# Mutating a nanobody against a *Rubinisphaera brasiliensis* protein

The target is the carboxypeptidase regulatory-like domain-containing protein from *Rubinisphaera brasiliensis*.

Target sequence: MRVSIAAVLTAFSLFLTGCGGGGDTPDLGKVYGKVTIDGNPAASVLVTYTPAAGGRQSIGETGPDGSYQLVYSSDNMGAIIGEHNVTISSIVELDPESADTMNPGSSVPKEYLDVTKTVTVDAGSNEIDLTYP

Starting nanobody, numbered sequentially along the chain: QVQLVESGGGLVQPGGSLRLSCAASGFTTPPIESSWVRQAPGEGFEWVSSITLLKRIKDGDSAKGRFTTSRDDAKNTLYLQMSNLQPEDTGVYYCATTYLDESGYQLVSWGQGTQVTVSS

Here is the predicted structure of the unmutated complex.
């Protein structure tokens, strides 16, 4: 929602003039779904999509009902189109009584931390549910 | 490397307002959670508020009803709007951000803090 028509036109002009480097956002597909662990919706889970062909990862955080949406960058939702390796981990929390201490999360049992799933992200919207086991 | 720089602190009279900013740079993935934390003189740290990846706000007791946390993703800047400030709000205000490093570990970076002094 933050990209204006004027900003898009400016980026297009820079692209045509041969602006170097990685200023272009790759093609993204939007991704949402639910995480289920041992038959239950899993809250406070960090979901990480790593493109198999390389490039920036996308991450999501599950809510109380286990739902997640992927964020690619500050202004772009989704993940690079293509095959991804998907992992989950527990969200680490700051301790409200001592900000120097991080509380390790326990939302993801250790047996699932080493599990990698492979998924494909297509153009448009992708509903990808992740079930462990 | 992630860097966080706070600004906007200063001296204010009781009942006054301040807006703190935390400029961030160096992220390779979106921040997982960003927080405001404060430390009064001679005291431990107190969590003030947090904002999640999808902009859900979590407020600590000190923030409810008086402080508003927001984030401008285009500027990579976290804000804390403080109102009705009282002497007990005096302290150093830090921003802290949890993020994923390139090896997949969750790390926290802290800014250097900005002083808020509420005094007549």
């Amino acid at each position: 929602m933050r990209v204006s028509i004027a900003a898009v036109l400016t980026a297009f002009s820079l692209f045509l003039t041969g602006c170097g480097g990685g200023g272009d956002t790759p093609d993204l597909g939007k991704v949402y779904g639910k995480v289920t662990i041992d038959g239950n919706p899993a809250a406070s889970v960090l979901v990480t999509y790593t493109p198999a062909a390389g490039g920036r990862q996308s991450i999501g955080e599950t809510g109380p009902d286990g739902s997640y949406q992927l964020v690619y960058s500050s202004d772009n939702m989704g993940a690079i189109i293509g095959e991804h390796n998907v992992t989950i981990s527990s969200i680490v929390e700051l301790d409200p009584e001592s900000a120097d201490t991080m509380n390790p999360g326990s939302s993801v049992p250790k047996e699932y931390l080493d599990v990698t799933k492979t998924v494909t992200v297509d153009a448009g919207s992708n509903e990808i549910d992740l079930t462990y086991p | 490397q992630v860097q966080l720089v706070e600004s906007g602190g200063g001296l204010v009279q009781p009942g006054g307002s301040l807006r703190l900013s935390c400029a961030a740079s160096g992220f390779t993935t979106p921040p997982i959670e960003s927080s405001w934390v404060r430390q009064a003189p001679g005291e431990g740290f107190e969590w003030v508020s947090s904002i999640t990846l999808l902009k859900r706000i979590k407020d600590g007791d000190s923030a409810k009803g008086r402080f508003t946390t927001s984030r401008d993703d285009a500027k990579n800047t976290l804000y804390l709007q403080m109102s009705n400030l009282q002497p007990e709000d005096t302290g150093v205000y830090y921003c802290a951000t949890t993020y994923l490093d390139e090896s997949g570990y969750q790390l926290v970076s802290w800014g250097q803090g900005t002083q808020v002094t509420v005094s007549s």

All structures and effects on binding described here are computed predictions, not measurements.

## Leucine 53 to tyrosine, threonine 98 to serine

Relative to the starting nanobody, our first template, this pair of mutations greatly reduces predicted binding. In the template, Leu53 of CDR2 rests against target Ile59, Gly60 and Val71, while Thr98 of CDR3 grazes target Val92 and Met102. The candidate cannot be placed reliably on the target. Tyrosine may be too bulky for leucine's small nonpolar patch, but either mutation could be responsible. We keep the template.

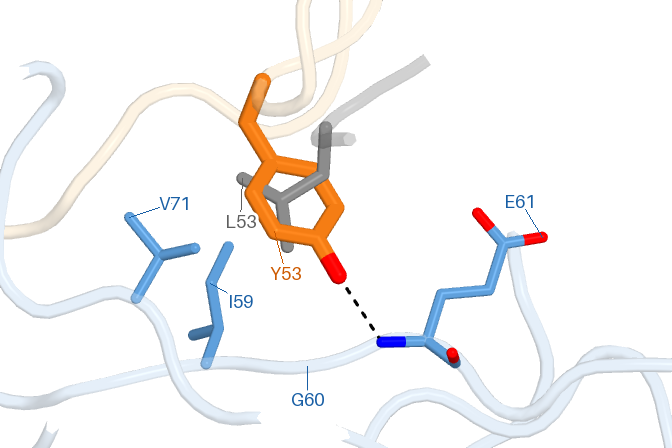
Leucine 53 to tyrosine near target Ile59, Gly60, Glu61 and Val71, with the old side chain gray, the new one orange and target residues blue. Throughout, dashed lines are the polar contacts of just the one model drawn; some don't hold up in repeat predictions, and the text doesn't count them.

## Leucine 53 to tryptophan, lysine 55 to tyrosine, glutamine 106 to valine

The predicted outcome of these mutations is a large loss of binding, and no dependable binding mode emerges. Binder Lys55 has no stable contact to lose, but Gln106 in CDR3 lies against target Leu46 and Val92 and hydrogen-bonds to the backbone of Ser90 and Val92. A valine side chain cannot form such bonds, and tryptophan may crowd position 53, though this candidate cannot separate the effects.

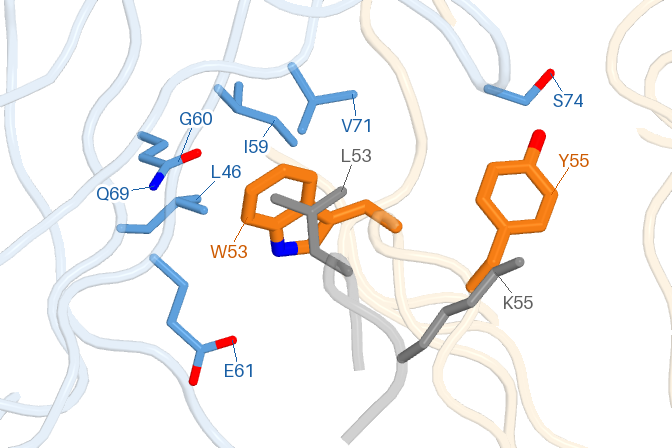
Leucine 53 to tryptophan and lysine 55 to tyrosine, with target residues including Ile59, Gly60, Glu61 and Val71.

## Isoleucine 32 to valine

The predicted affinity conferred by this CDR1 mutation roughly equals that of the template. Isoleucine contacts target Leu46, and valine contacts both Leu46 and Ile91. This hydrophobic spot seems to accept either branched side chain, and Ile32 stays.

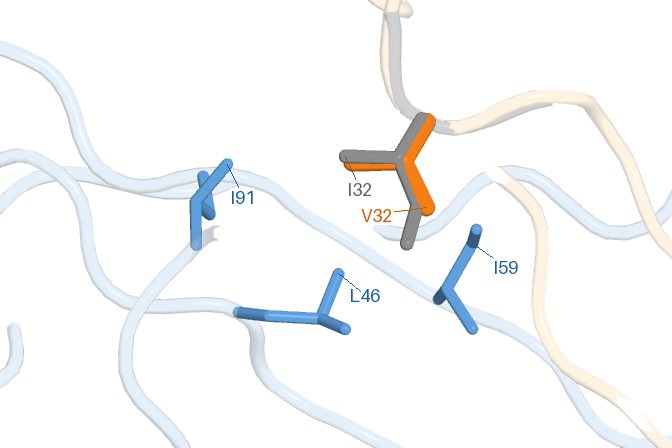
Isoleucine 32 to valine beside target Leu46, Ile59 and Ile91.

## Leucine 100 to tyrosine

Grafting this mutation onto the template greatly loosens its modelled grip. Leu100 in CDR3 only brushes target Leu46, Thr48, Gln57 and Ile59, yet with tyrosine the nanobody has no reliable placement. Light contact need not mean spare room, and a rigid ring with a polar tip may not fit here.

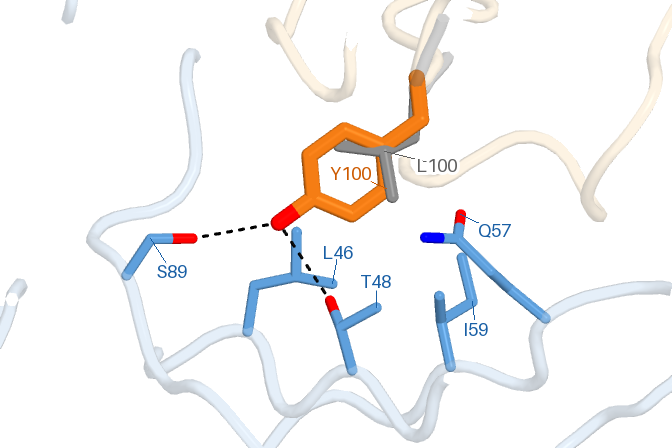
Leucine 100 to tyrosine near target Leu46, Thr48, Gln57, Ile59 and Ser89.

## Serine 103 to glycine

This mutation leaves predicted binding essentially unchanged. Neither residue makes a lasting target contact from this CDR3 position, so removing the hydroxyl-bearing side chain appears to cost nothing at the interface. The template keeps its serine.

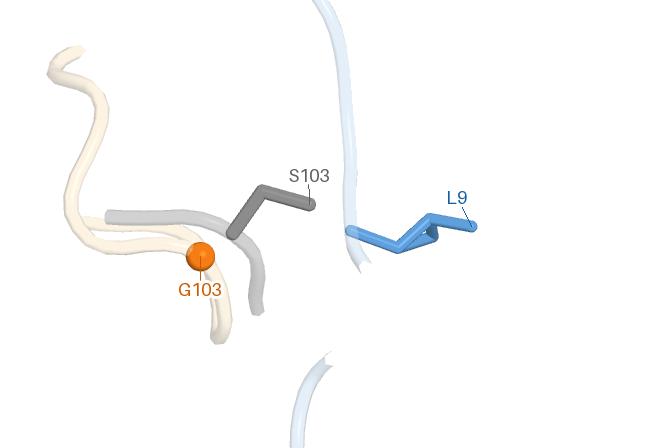
Serine 103 to glycine with target Leu9, the old binder laid onto the new pose.

## Leucine 54 to alanine

In the modelled complex, this CDR2 mutation is an affinity-enhancing change. Leu54 leans on target Met77, whereas Ala54 gives up that contact and forms a backbone hydrogen bond to target Glu61. Binder Thr52 and Leu53 also come into contact with Glu61, and Thr52 adds a hydrogen bond. The smaller side chain probably lets the loop settle around the glutamate. This candidate becomes the template.

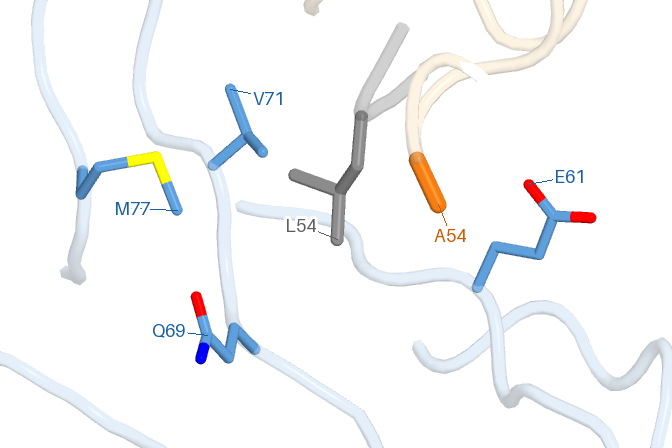
Leucine 54 to alanine near target Glu61, Gln69, Val71 and Met77.

## Threonine 98 to arginine

What this mutation does to predicted binding is reduce it sharply. The template's Thr98 just reaches target Val92, and the arginine candidate has no trustworthy pose. A long, charged side chain may be hard to accommodate beside that nonpolar residue.

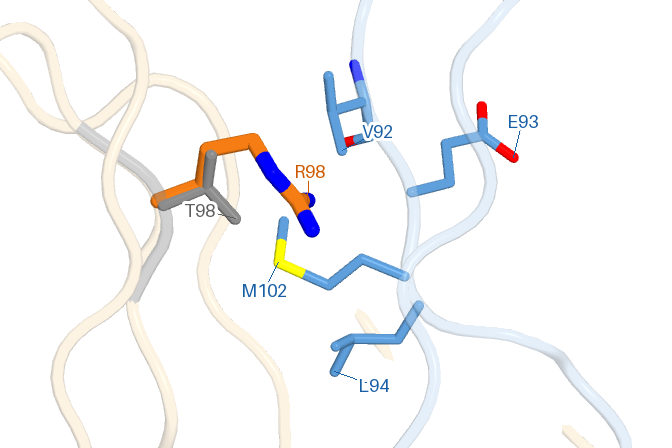
Threonine 98 to arginine, laid onto the earlier design's pose, with target Val92, Glu93, Leu94 and Met102.

## Phenylalanine 27 to leucine

The computed outcome of this CDR1 mutation is no real change in binding. Neither phenylalanine nor leucine holds a steady contact with the target, which suggests that the aromatic ring adds little to this interface. Phe27 is retained.

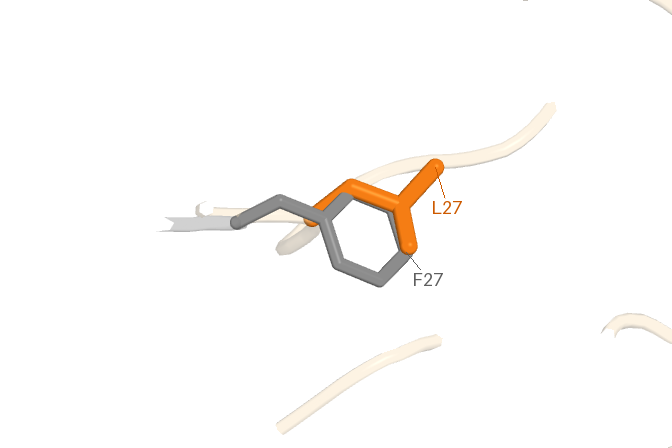
Phenylalanine 27 to leucine, with no target residue close enough to be drawn.

## Threonine 28 to proline

The expected affinity with this mutation about matches that of the template. Both residues hydrogen-bond to target Arg56 through the CDR1 backbone. Proline lacks an amide hydrogen but keeps the carbonyl that can accept a bond from arginine, which may explain the tolerance. The template is unchanged.

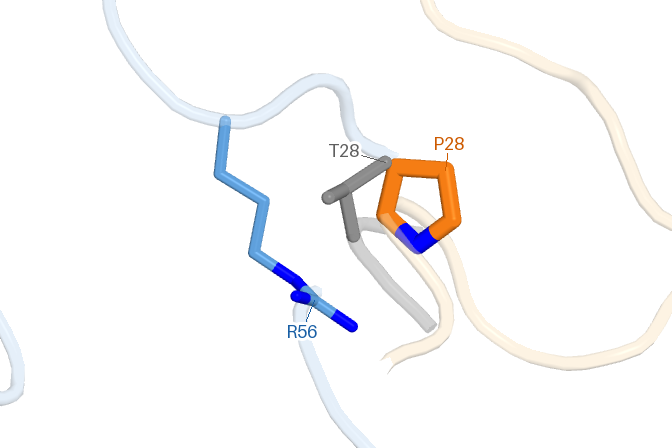
Threonine 28 to proline beside target Arg56.

## Threonine 28 to proline, tyrosine 105 to aspartate, valine 108 to leucine

Grafting these mutations onto the template improves its predicted grip. Binder Pro28 keeps the backbone bond to target Arg56, and position 105 in CDR3 has no stable contact before or after. Nearby, Val108 touches only target Met102, while the longer Leu108 reaches Leu94 too.

That added hydrophobic contact is a plausible cause, especially as proline alone is neutral, but Leu108 is not tested in isolation. All three mutations enter the template.

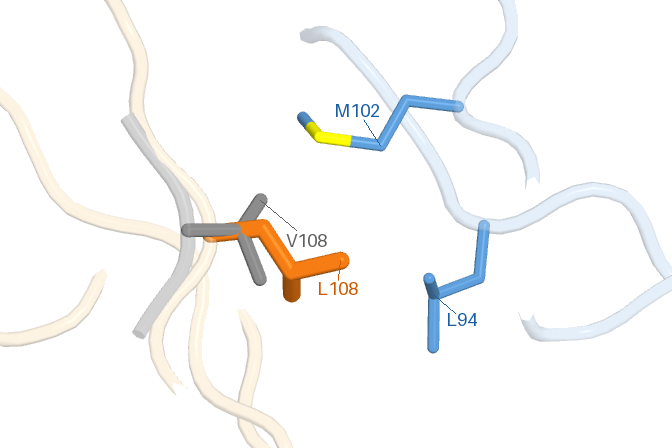
Valine 108 to leucine beside target Leu94 and Met102.

## Leucine 100 to histidine

This mutation greatly weakens predicted binding. Leucine skims target Leu46, Thr48, Gln57 and Ile59, while histidine settles against Leu46. Binder Phe45 and Gln106 gain contacts with target Ala99 and Ile91 respectively, and binder Ala54 loses its packing against target Glu61. These shifts do not readily explain so large a loss. As with tyrosine, a polar ring may suit the site poorly.

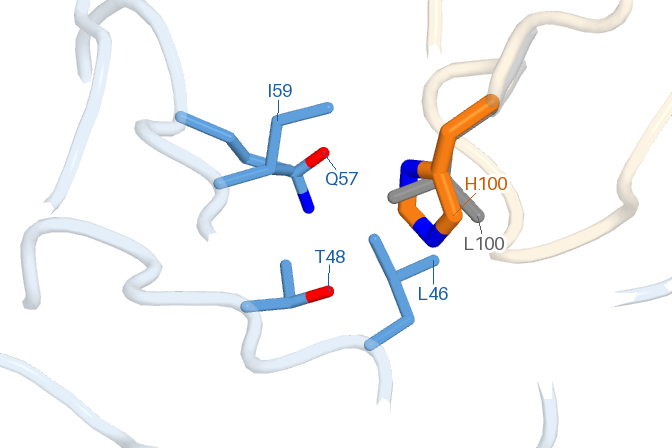
Leucine 100 to histidine near target Leu46, Thr48, Gln57 and Ile59.

## Isoleucine 32 to glycine

For the modelled complex, this is a strongly affinity-reducing change. The template's Ile32 sits against target Leu46 and Ile91, and with glycine the binding mode becomes uncertain. Since valine is tolerated, the likely problem is losing the hydrophobic side chain altogether, perhaps along with added loop flexibility.

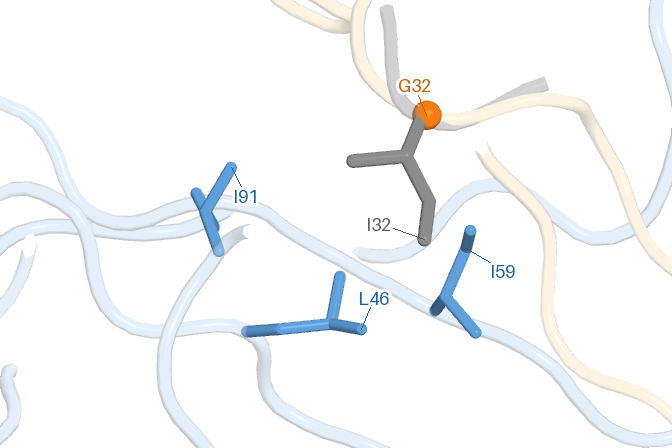
Isoleucine 32 to glycine beside target Leu46, Ile59 and Ile91.

## Threonine 98 to arginine, on the updated template

Relative to the current template, this mutation greatly reduces computed binding. Where threonine lightly touches target Val92 and Met102, arginine presses against both and hydrogen-bonds to the Val92 backbone. Framework Phe45 and Asp73 also gain contacts with target Ala99 and Ser74. However, binder Leu53 and Ala54 lose their backbone bonds to target Glu61, and Leu53 its packing there. Making room for arginine seems to displace CDR2, at a cost the new contacts do not repay.

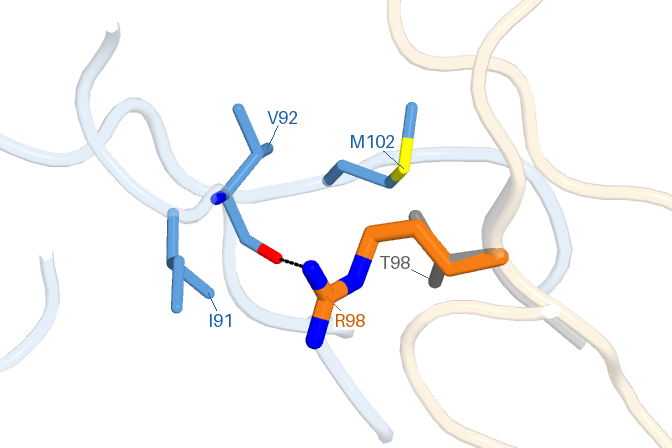
Threonine 98 to arginine near target Ile91, Val92 and Met102.

## Glutamate 33 to valine

The predicted outcome of this CDR1 mutation is a gain in binding. Binder Glu33 holds a negative charge close to target Glu93. Valine is uncharged and makes only glancing contact with target Ile91, Val92 and Glu93, so the benefit probably comes from relieving repulsion more than from new packing. Val33 joins the template.

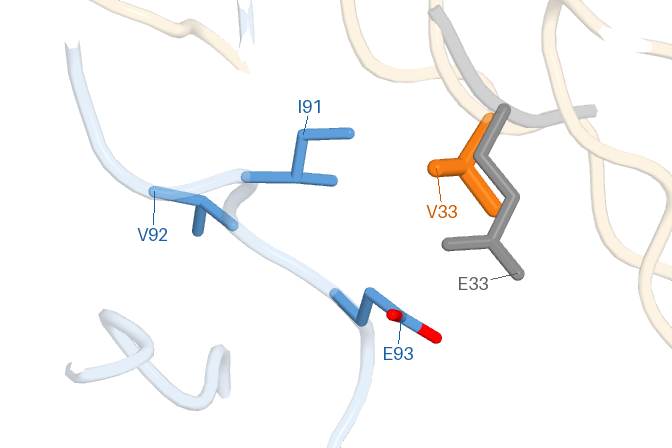
Glutamate 33 to valine near target Ile91, Val92 and Glu93.

## Serine 35 to asparagine, lysine 55 to glycine

The predicted affinity conferred by this pair exceeds that of the template. In CDR1, Ser35 hardly reaches target Leu94, whereas the larger Asn35 lies against it, and framework Trp47 now does too. Position 55 in CDR2 has no steady contact either way, though glycine could ease the loop's turn. Fuller coverage of Leu94 may explain the gain, but neither mutation is tested alone. Both are carried forward.

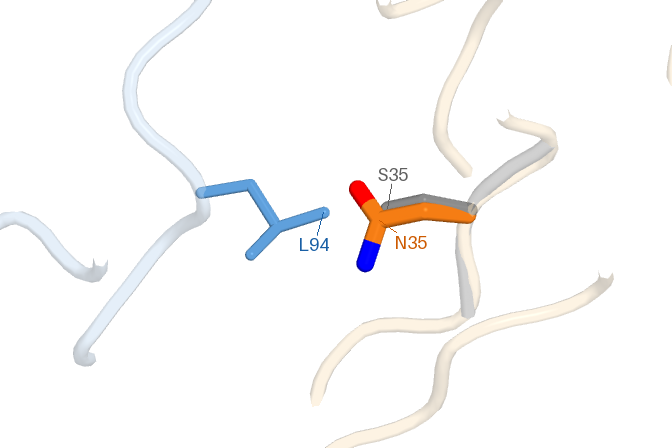
Serine 35 to asparagine beside target Leu94.

## Leucine 53 to isoleucine, threonine 98 to lysine

Adding these mutations to the template greatly loosens its predicted hold. Binder Ile53 still meets target Ile59, Glu61 and Val71, but lacks leucine's Gly60 contact and backbone bond to Glu61. Lys98, like threonine, only grazes target Val92 and Met102. Meanwhile, binder Gln106 loses its packing against target Leu46 and Val92 and its bond to the Val92 backbone. Isoleucine's branching near the backbone may disturb CDR2, and lysine may disturb CDR3, but their shares are unknown.

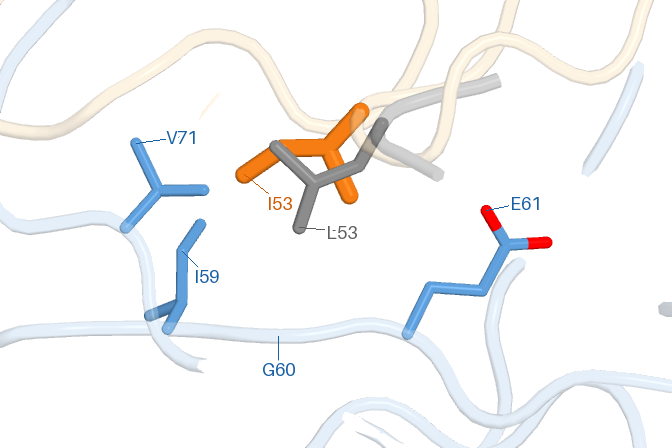
Leucine 53 to isoleucine near target Ile59, Gly60, Glu61 and Val71.

## Threonine 52 to tyrosine

This CDR2 mutation leaves computed binding about the same. Threonine touches and hydrogen-bonds to target Glu61. Tyrosine still touches Glu61 but extends to target Glu93 and bonds there instead, while binder Trp47 loses contact with target Leu94. The gains and losses appear to cancel, and Thr52 stays.

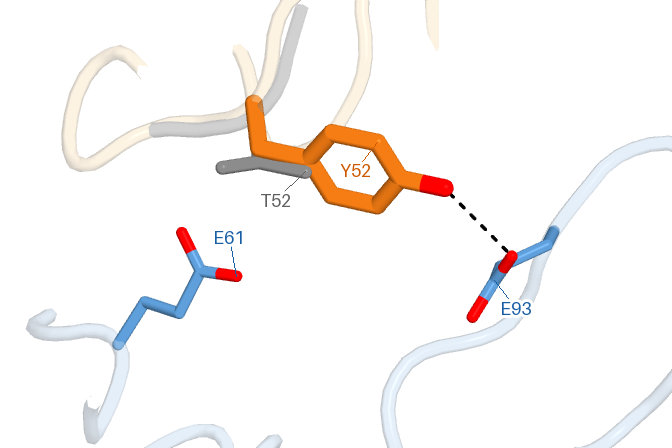
Threonine 52 to tyrosine with target Glu61 and Glu93.

## Asparagine 35 to threonine, leucine 53 to aspartate, leucine 108 to valine

Together, these mutations are predicted to be strongly affinity-reducing. Binder Thr35 keeps the contact with target Leu94, but Val108 loses it and retains only Met102. Asp53 makes only faint contact with target Ile59, Gly60 and Val71, and both it and Ala54 lack the backbone bonds to target Glu61. Binder Pro30 also parts from target Ser73, and Trp110 replaces Trp47 against target Leu94.

A carboxylate on a nonpolar patch beside a glutamate is a likely liability, although the other mutations may contribute. We keep the template.

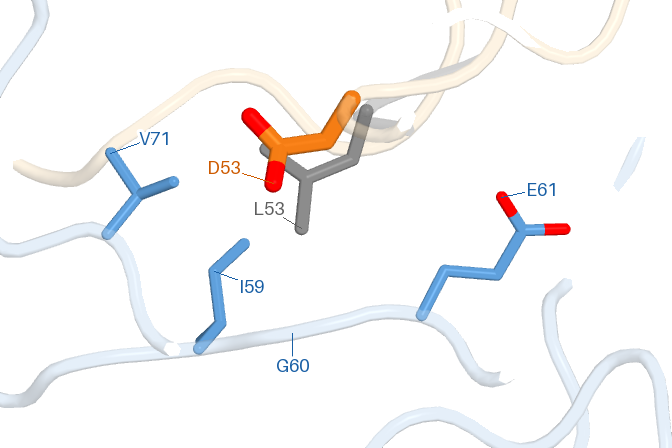
Leucine 53 to aspartate near target Ile59, Gly60, Glu61 and Val71.

## The resulting nanobody

The best design is the template established by serine 35 to asparagine and lysine 55 to glycine. It also carries threonine 28 to proline, glutamate 33 to valine, leucine 54 to alanine, tyrosine 105 to aspartate and valine 108 to leucine. Its predicted binding is far better than that of the starting nanobody, and its interface is modelled with confidence.

Final sequence: QVQLVESGGGLVQPGGSLRLSCAASGFPTPPIVSNWVRQAPGEGFEWVSSITLAGRIKDGDSAKGRFTTSRDDAKNTLYLQMSNLQPEDTGVYYCATTYLDESGDQLLSWGQGTQVTVSS

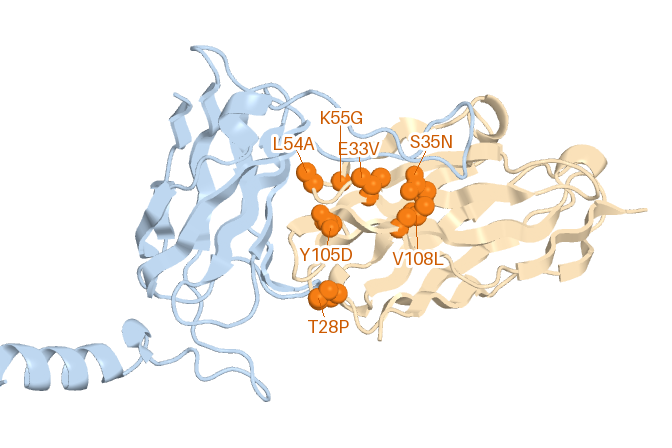
The whole final complex, with the target pale blue, the binder pale orange and side chains that differ from the start as orange spheres.

## What this target wants from a binder

The predictions favor moderately sized aliphatic side chains on the target's nonpolar surfaces. Binder Pro30 and Leu53 cover target Ile59 and Val71, isoleucine or valine at position 32 meets target Leu46 and Ile91, and binder Leu100 rests on target Thr48. Binder Asn35, Trp47 and Leu108 surround target Leu94, with Leu108 also reaching Met102.

The favored polar contacts are those of binder Gln106 with the backbone of target Ser90 and Val92, and of the CDR1 backbone with target Arg56. A small residue at position 54 appears to let binder residues 52 to 54 hydrogen-bond to target Glu61. In the final model, binder Arg56 and Lys58 add salt bridges to target Glu61 and Glu93 respectively.

The predictions argue against a negative charge at binder position 33, glycine at 32, arginine at 98, and tyrosine or histidine at 100. Leucine is also the safest choice at 53, although every replacement there comes with other mutations. Throughout, a new contact seems worth having only when the established hydrogen bonds and packing around it largely survive.